# Side-chain replacements in a minibinder against a bacterial PIN domain-containing protein

The target was a bacterial PIN domain-containing protein.

Target sequence: MLLLDTCTLLWLVLDQDKLSARAKEAIQKNRASLFVSGISGFEVALLVKKGQLQLPISPNLWMQNCLRLHGLGEIPISIEVASQSVFLKEIHKDPADRFIIATAIANKLSILTPDKKIAEYSHVKVIW

Starting binder sequence: DELRRETLHVFSFAIRARRELRARGDERALARLERVLREQGFGSEEELRRGRDRVRRDGVSEAARRFFDAMADASLKLAVLRRFNQ

Backbone model:
Amino acid sequence: MLLLDTCTLLWLVLDQDKLSARAKEAIQKNRASLFVSGISGFEVALLVKKGQLQLPISPNLWMQNCLRLHGLGEIPISIEVASQSVFLKEIHKDPADRFIIATAIANKLSILTPDKKIAEYSHVKVIW
Amino acid sequence: DELRRETLHVFSFAIRARRELRARGDERALARLERVLREQGFGSEEELRRGRDRVRRDGVSEAARRFFDAMADASLKLAVLRRFNQ
Repeated sequence: MLLLDTCTLLWLVLDQDKLSARAKEAIQKNRASLFVSGISGFEVALLVKKGQLQLPISPNLWMQNCLRLHGLGEIPISIEVASQSVFLKEIHKDPADRFIIATAIANKLSILTPDKKIAEYSHVKVIW
Repeated sequence: DELRRETLHVFSFAIRARRELRARGDERALARLERVLREQGFGSEEELRRGRDRVRRDGVSEAARRFFDAMADASLKLAVLRRFNQ
């Protein structure tokens, strides 16, 4: 069961050449068990607000299309995840990435991400 | 209403995205966008502007609705990522 970070989601949708060979293999082997966190919806919307991502439709509808067309499940942000993210070691400081890390820990997921700082967390398995 | 606002946004996105993709030389992304625009009868910037003006003035026609639906269906491939940092 794999949790995609927002970067990996964007590359899966927009530029699959940026995915590593190992990431592509993991996606193929886990097609029925791919997930994204609700925090990726926040991150996509923020990229749109900042002008770094332009979408033809709302971020919400675009994300729903991503889930549908790529067979991704959404993991909502729980109180457990939100509160636990605050107490993670200060290896990674970005709140959104800390939500993704806490989501993976709480749900026993491997994270599909190029981010080497996430791999430094002892309770998290990273694939790239 | 919400549909009118969303449809106006799609026209505005098409104008802005075409200009940006052309300016940065992203021929693959430009071709994807232009294919959808041509198929829907909005292949030129003039056609896009007239279509947007008609929606502002008269609301969402069937042609404008089909254009919105086509852009929404293709939306994953039509996103324009300017910069992305972890």

All structures and effects on binding described here were computed predictions, not measurements.

Trial 1. The binder received Val10Ala and Arg35Ala. Val10, in helix 1, had only grazed target Pro56, and Arg35, in helix 2, had made no lasting contact with the target. The predicted effect was to improve binding over the starting design, and the variant became the incumbent. Ala10 still only grazed Pro56 and Ala35 formed no steady contact, so the contacts at these positions did not explain the gain.

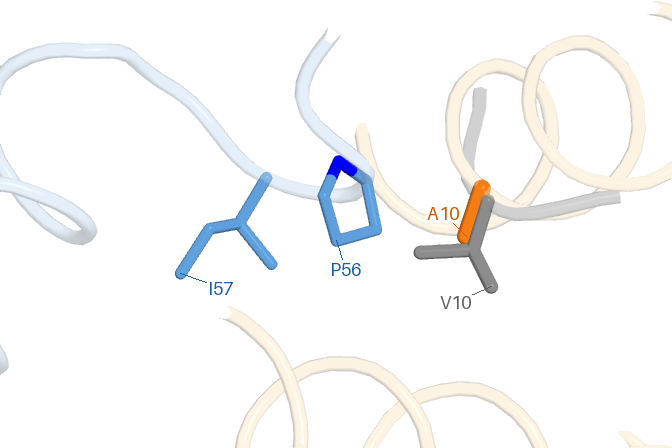
Val10Ala beside target Pro56 and Ile57, with the old side chain gray, the new one orange and target residues blue. Throughout, dashed lines are the polar contacts of just the one model drawn; the text counts only contacts that most of the models share.

Trial 2. The replacements were Phe13His, Val80Gln and Leu81Ile. Phe13, in helix 1, had packed against target Gln54, Leu55 and Pro56. In the binder's C-terminal loop, Val80 had paired backbones with target Gln54, and Leu81 had touched target Leu14 and Leu53. The variant was expected to fall short of the incumbent in binding. His13 kept the packing and added a hydrogen bond to the Leu55 backbone, and Gln80 kept the pairing, but Ile81 lost Leu53. Binder Glu6 gained contacts, while binder Arg16 and Met71 lost theirs. The added hydrogen bonds may not have compensated for the lost packing.

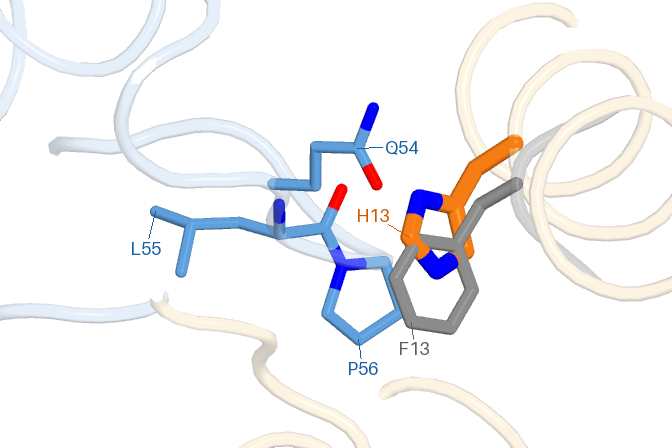
Phe13His with target Gln54, Leu55 and Pro56.

Trial 3. Ala10Tyr, Ser75Trp and Val80Ser were combined. Ala10 had lain at the edge of target Pro56, and Val80 had bonded to the target Gln54 backbone. Ser75, in helix 4, had sat against target Pro56 and Ile57 and hydrogen-bonded to target Trp62 and Asn65. Predicted binding deteriorated sharply versus the incumbent. No reliable bound arrangement emerged. Tryptophan may have been too large for the enclosed serine site, although the tyrosine could also have crowded the interface.

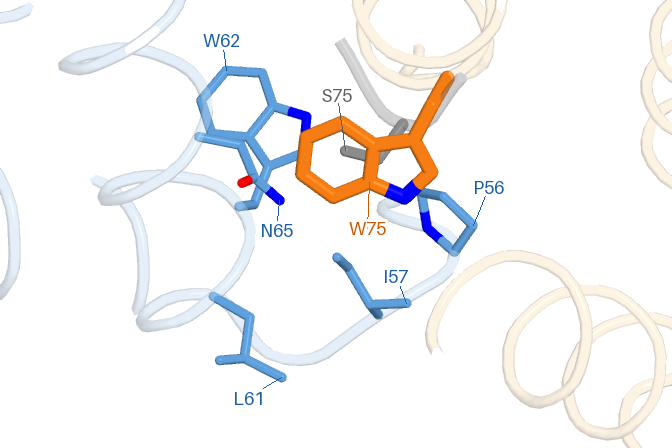
Ser75Trp with target Pro56, Ile57, Leu61, Trp62 and Asn65.

Trial 4. Phe13Met was paired with Ser75Trp. Both original residues had touched target Pro56, Phe13 from helix 1 and Ser75 from helix 4. The computed effect was to reduce binding greatly relative to the incumbent. The complex could not be modelled with confidence. Exchanging a flat ring for a flexible chain on one helix, and adding bulk on the other, plausibly spoiled the fit around Pro56.

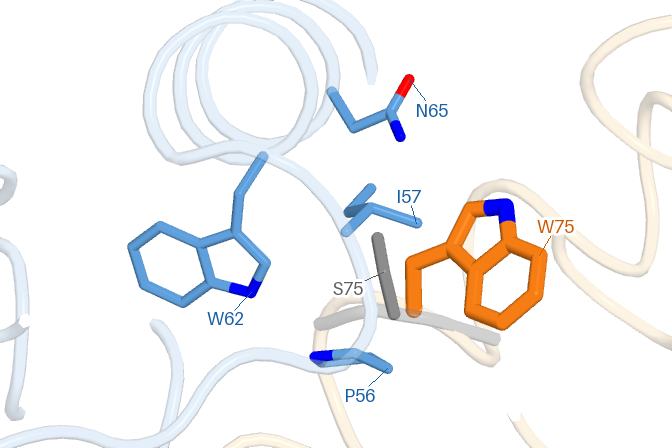
Ser75Trp with target Pro56, Ile57, Trp62 and Asn65.

Trial 5. This variant carried Glu20Ser and Ala72Pro. Glu20, in helix 1, had hydrogen-bonded to target Gln54, and the backbone of Ala72, in helix 4, to target Asn65. It was expected to bind far less well than the incumbent. Its placement on the target was uncertain. Serine may have been too short to reach Gln54, and proline, which lacks a backbone amide hydrogen, may have distorted helix 4 at this point.

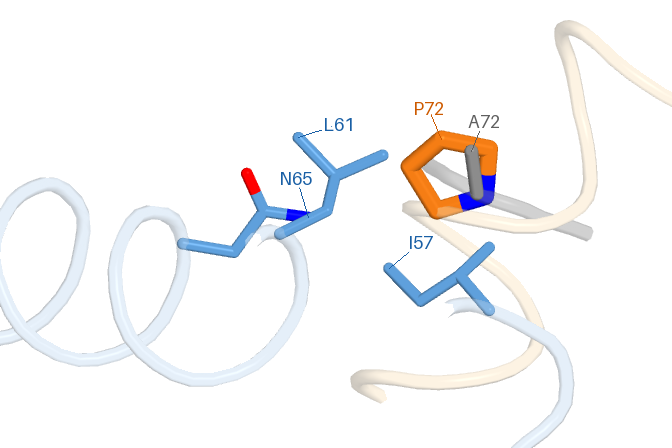
Ala72Pro, laid onto the earlier design's pose, with target Ile57, Leu61 and Asn65.

Trial 6. Phe13Leu, Leu81Glu and Arg83Ser were introduced. Phe13 had covered the target loop from Gln54 to Pro56, Leu81 had rested on target Leu14 and Leu53, and Arg83, in the binder's loop, had held no steady contact. Modelled binding dropped steeply from that of the incumbent. No dependable complex was obtained. A carboxylate beside target leucines would probably be costly, and the loss of the ring at position 13 may have contributed.

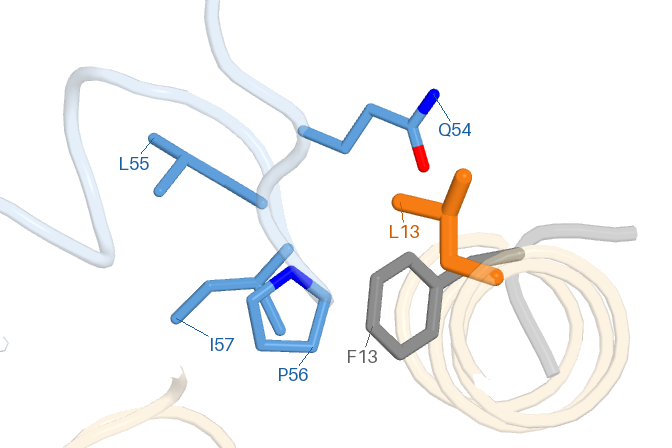
Phe13Leu with target Gln54, Leu55, Pro56 and Ile57.

Trial 7. The replacements were Phe13Trp, Glu20Arg and Arg82Ile. Phe13 and Glu20 had both engaged target Gln54. Arg82, in the binder's loop, had hydrogen-bonded to the backbone of target Gly51, and had paired backbones with and packed against target Gln52. The predicted effect was a large reduction in binding relative to the incumbent. The binder found no convincing position. A larger ring, a reversed charge and the removal of a long polar side chain could each have disturbed the fit to this target loop.

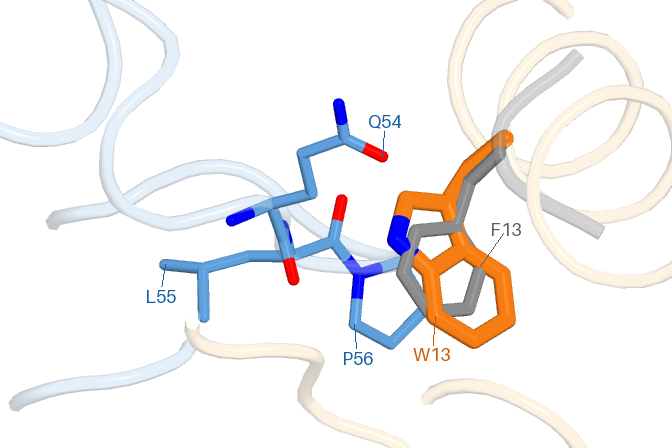
Phe13Trp with target Gln54, Leu55 and Pro56.

Trial 8. Ser75Gln, Leu76Ser and Phe84Ile were made together. Ser75 had bonded to target Trp62 and Asn65. Leu76, also in helix 4, had packed against target Val13, Asn65, Cys66 and Leu69, and Phe84, near the C-terminus, against target Leu47. The variant was expected to trail the incumbent in binding. Gln75 still bonded to Trp62 and Asn65 but left Pro56, Ser76 only brushed target Val13 and Leu14, and Ile84 shifted to target Leu10 and Trp11. Binder Ala72 lost its bond to Asn65, and binder Ala79 its contact with Trp62. Weaker nonpolar packing probably outweighed new hydrogen bonds from helix 1.

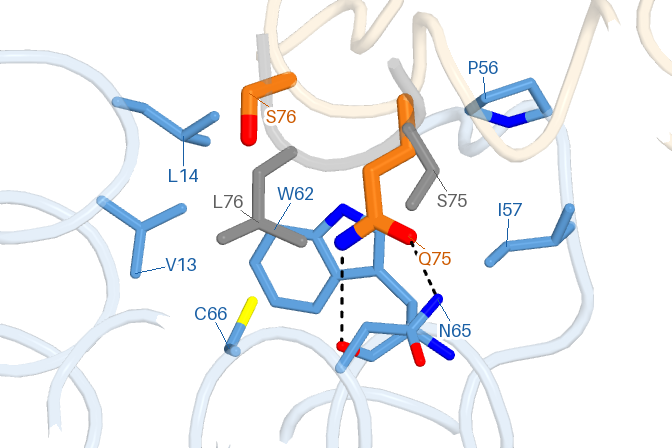
Ser75Gln and Leu76Ser with target Val13, Leu14, Pro56, Ile57, Trp62, Asn65 and Cys66.

Trial 9. Phe13Leu and Phe84Leu were combined. The Phe13 ring had lain on target Gln54, Leu55 and Pro56, and the Phe84 ring on target Leu47. Computed binding deteriorated severely versus the incumbent. No trustworthy binding geometry remained. Because leucine is also hydrophobic, the result suggested that ring size or flatness mattered at one or both sites.

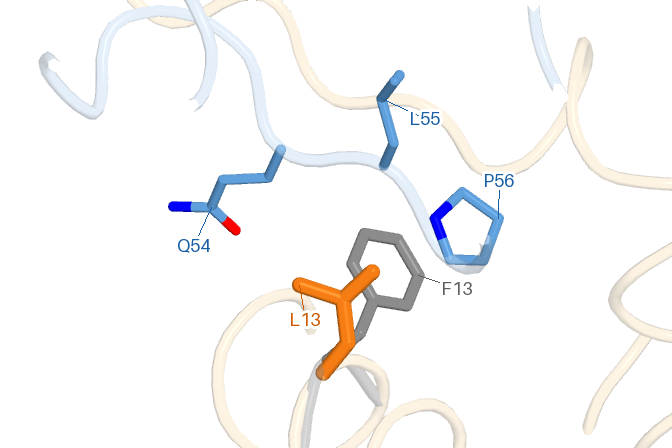
Phe13Leu with target Gln54, Leu55 and Pro56.

Trial 10. The binder received Ser75Ile, Val80Leu and Phe84Arg. Ser75 had hydrogen-bonded to target Trp62 and Asn65, Val80 had paired with target Gln54, and Phe84 had touched target Leu47. The modelled effect was to weaken binding greatly relative to the incumbent. The bound arrangement was unresolved. Isoleucine removed a hydroxyl from a close-fitting site, and arginine brought charge to a nonpolar contact; either might have been responsible.

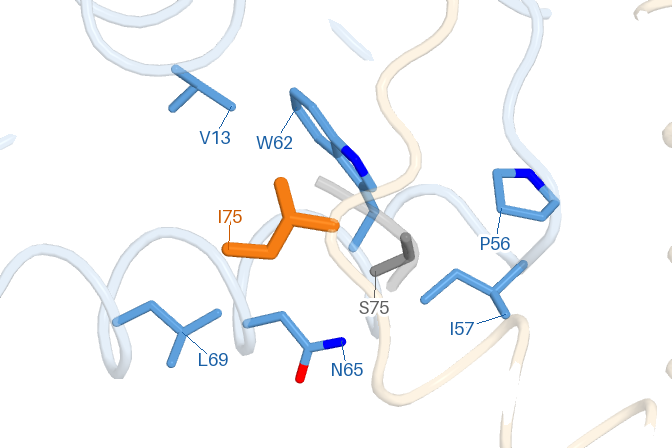
Ser75Ile, laid onto the earlier design's pose, with target Val13, Pro56, Ile57, Trp62, Asn65 and Leu69.

Trial 11. This variant carried Phe13Leu, Leu76Asp and Phe84Ile. Phe13 had spanned target Gln54 to Pro56, Leu76 had reached target Val13, Asn65, Cys66 and Leu69, and Phe84 had met target Leu47. It was expected to fall far short of the incumbent in binding. Leu13 slid to target Pro56 and Ile57, Asp76 retained only Leu69, and Ile84 moved to target Cys7 and Leu10. Despite some gains elsewhere, binder His9 lost its bond to the target Leu55 backbone, and binder Ser75 its bond to Asn65. A looser hold on the target loop and a charge in a largely nonpolar patch were likely causes.

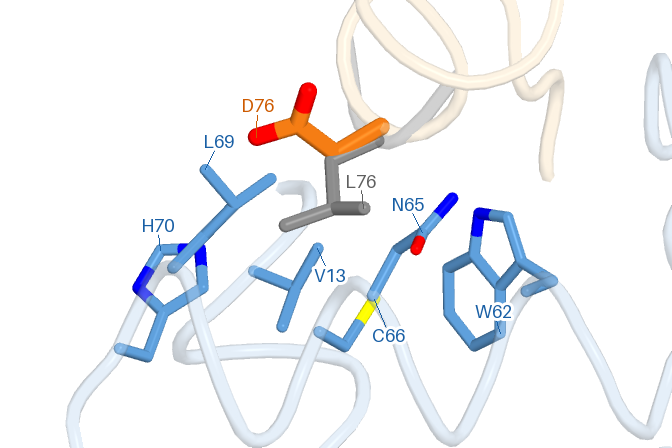
Leu76Asp with target Val13, Trp62, Asn65, Cys66, Leu69 and His70.

Trial 12. Ala72Gln, Leu76Tyr and Arg82Met were introduced. Ala72 had bonded to target Asn65, Leu76 had occupied the patch around target Cys66, and Arg82 had engaged target Gly51 and Gln52. Predicted binding declined versus the incumbent. Gln72 kept its backbone bond and touched target Ile57. Met82 stayed paired with Gln52 and reached target Gln54, but lost Gly51. Tyr76 touched only target Leu69, suggesting that its ring was too large to settle into the patch.

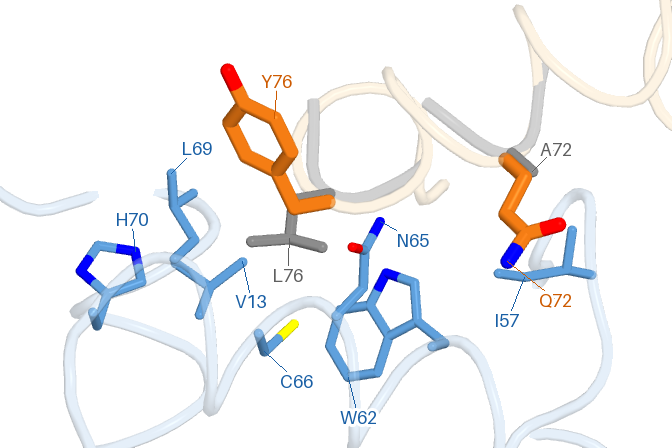
Leu76Tyr and Ala72Gln with target Val13, Ile57, Trp62, Asn65, Cys66, Leu69 and His70.

Trial 13. Glu20Leu was paired with Ser75Ile. Glu20 had hydrogen-bonded to target Gln54, and Ser75 to target Trp62 and Asn65. The computed effect was to reduce binding heavily relative to the incumbent. No well-defined complex resulted. Neither new side chain could form hydrogen bonds, so lost polar pairing at one or both sites was a plausible explanation.

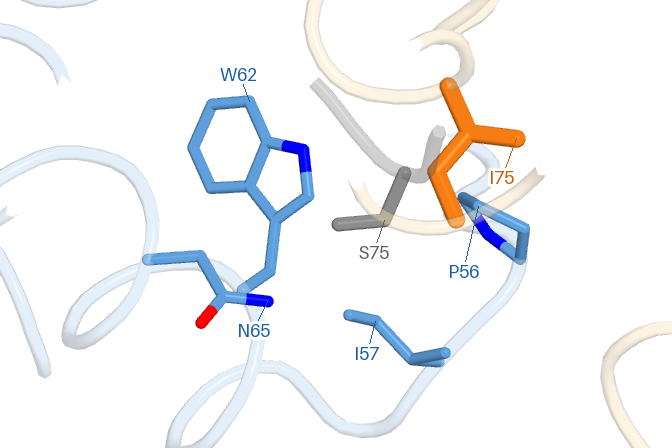
Ser75Ile with target Pro56, Ile57, Trp62 and Asn65.

Trial 14. The replacements were Met71Gly and Phe84Leu. Met71, in helix 4, had rested on target Pro56, and Phe84 on target Leu47. The variant was expected to bind much more weakly than the incumbent. Its position on the target was unreliable. Glycine removed a packing side chain and may have loosened the helix, while leucine offered less surface than the ring it replaced.

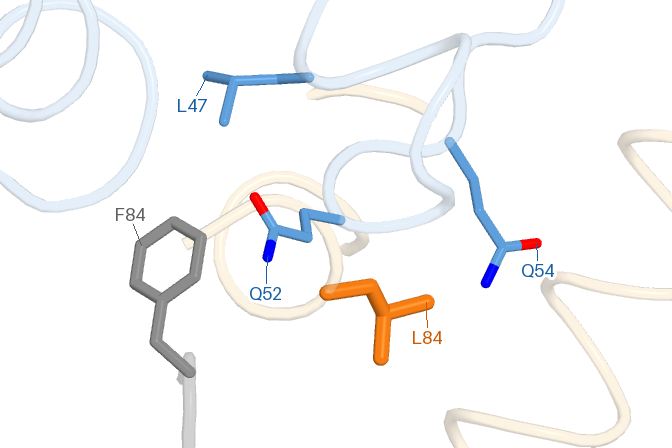
Phe84Leu, laid onto the earlier design's pose, with target Leu47, Gln52 and Gln54.

Trial 15. Ala79Gly, Leu81Arg and Arg82Met all altered the binder's C-terminal loop. Ala79 had touched target Trp62, Leu81 target Leu14 and Leu53, and Arg82 target Gly51 and Gln52. Modelled binding fell far below that of the incumbent. No credible complex was found. Met82 had been compatible with a bound arrangement in trial 12, so the charge at position 81 or the flexibility of Gly79 seemed the likelier cause.

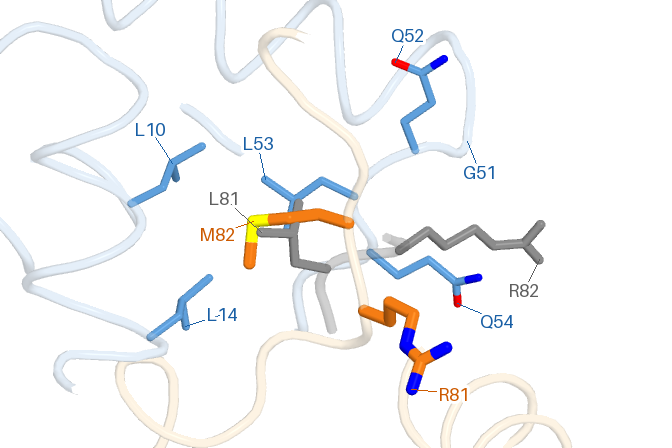
Arg82Met and Leu81Arg with target Leu10, Leu14, Gly51, Gln52, Leu53 and Gln54.

Trial 16. Glu20Asp, Phe68Tyr and Leu76Pro were combined. Glu20 had bonded to target Gln54, Phe68 in helix 4 had packed against target Ile57, and Leu76 against target Val13, Asn65, Cys66 and Leu69. The predicted effect was to improve binding greatly, and the variant became the incumbent. Asp20 and Tyr68 preserved the earlier contacts. Pro76 kept Asn65, Cys66 and Leu69 but not Val13, and binder Leu81 lost target Leu14. The contacts therefore did not explain the gain. Compact, nonpolar proline may have stiffened the end of helix 4, but none of these replacements was tested alone.

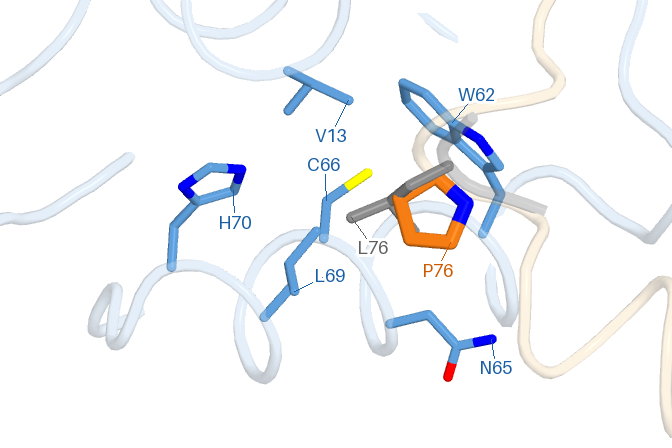
Leu76Pro with target Val13, Trp62, Asn65, Cys66, Leu69 and His70.

Trial 17. The new incumbent received Arg16Met, Val80Ser and Arg83Ser. Arg16, in helix 1, had packed against and hydrogen-bonded to target Gln54, Val80 had paired with that residue's backbone, and Arg83 had skimmed target Gln52. The variant was expected to fall far short of the incumbent in binding. Ser80 and Ser83 kept the earlier contacts, whereas Met16 hardly reached Gln54. Losing the arginine's hold on Gln54 was the most evident explanation, although serine may also have favored the extended backbone less than valine did.

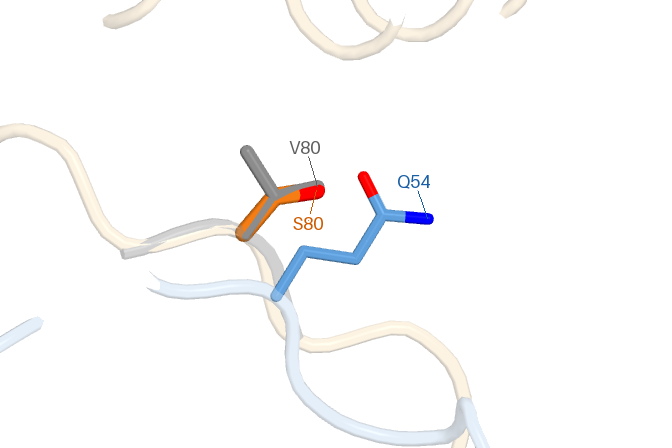
Val80Ser with target Gln54.

The best design overall came from trial 16 and carried Val10Ala, Glu20Asp, Arg35Ala, Phe68Tyr and Leu76Pro. It was predicted to bind far better than the starting design, and its interface was modelled with confidence.

Final binder sequence: DELRRETLHAFSFAIRARRDLRARGDERALARLEAVLREQGFGSEEELRRGRDRVRRDGVSEAARRFYDAMADASPKLAVLRRFNQ

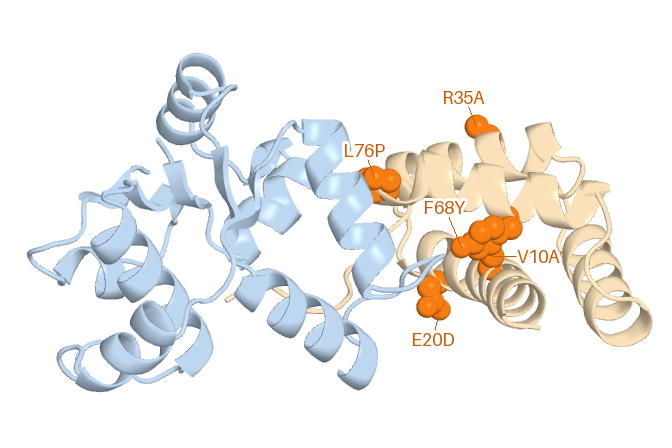
The whole final complex, with the target pale blue, the binder pale orange and side chains that differ from the start as orange spheres.

The predictions favored a binder that held the target loop from Gln52 to Ile57 with both polar and nonpolar contacts. Binder Arg16 and an acidic residue at position 20 hydrogen-bonded to target Gln54, His9 bonded to the target Leu55 backbone, and Val80 and Arg82 paired backbones with Gln54 and Gln52. Binder Phe13, Met71 and an aromatic ring at position 68 covered target Pro56 and Ile57.

Against the target helix bearing Trp62, Asn65, Cys66 and Leu69, the predictions favored compact binder residues: alanine at 72 and 79, a hydrogen-bonding serine at 75, and nonpolar proline or leucine at 76. Binder Leu81 supplied hydrophobic contact with target Leu53, and Phe84 with target Thr6, Cys7, Leu10 and Leu47.

The predictions disfavored replacing either Phe13 or Phe84, tryptophan or isoleucine at 75, polar or oversized residues at 76, charge at 81, glycine at 71 or 79, proline at 72, and removal of the polar partners of target Gln54. Every trial combined replacements, so these preferences for individual positions remained inferences.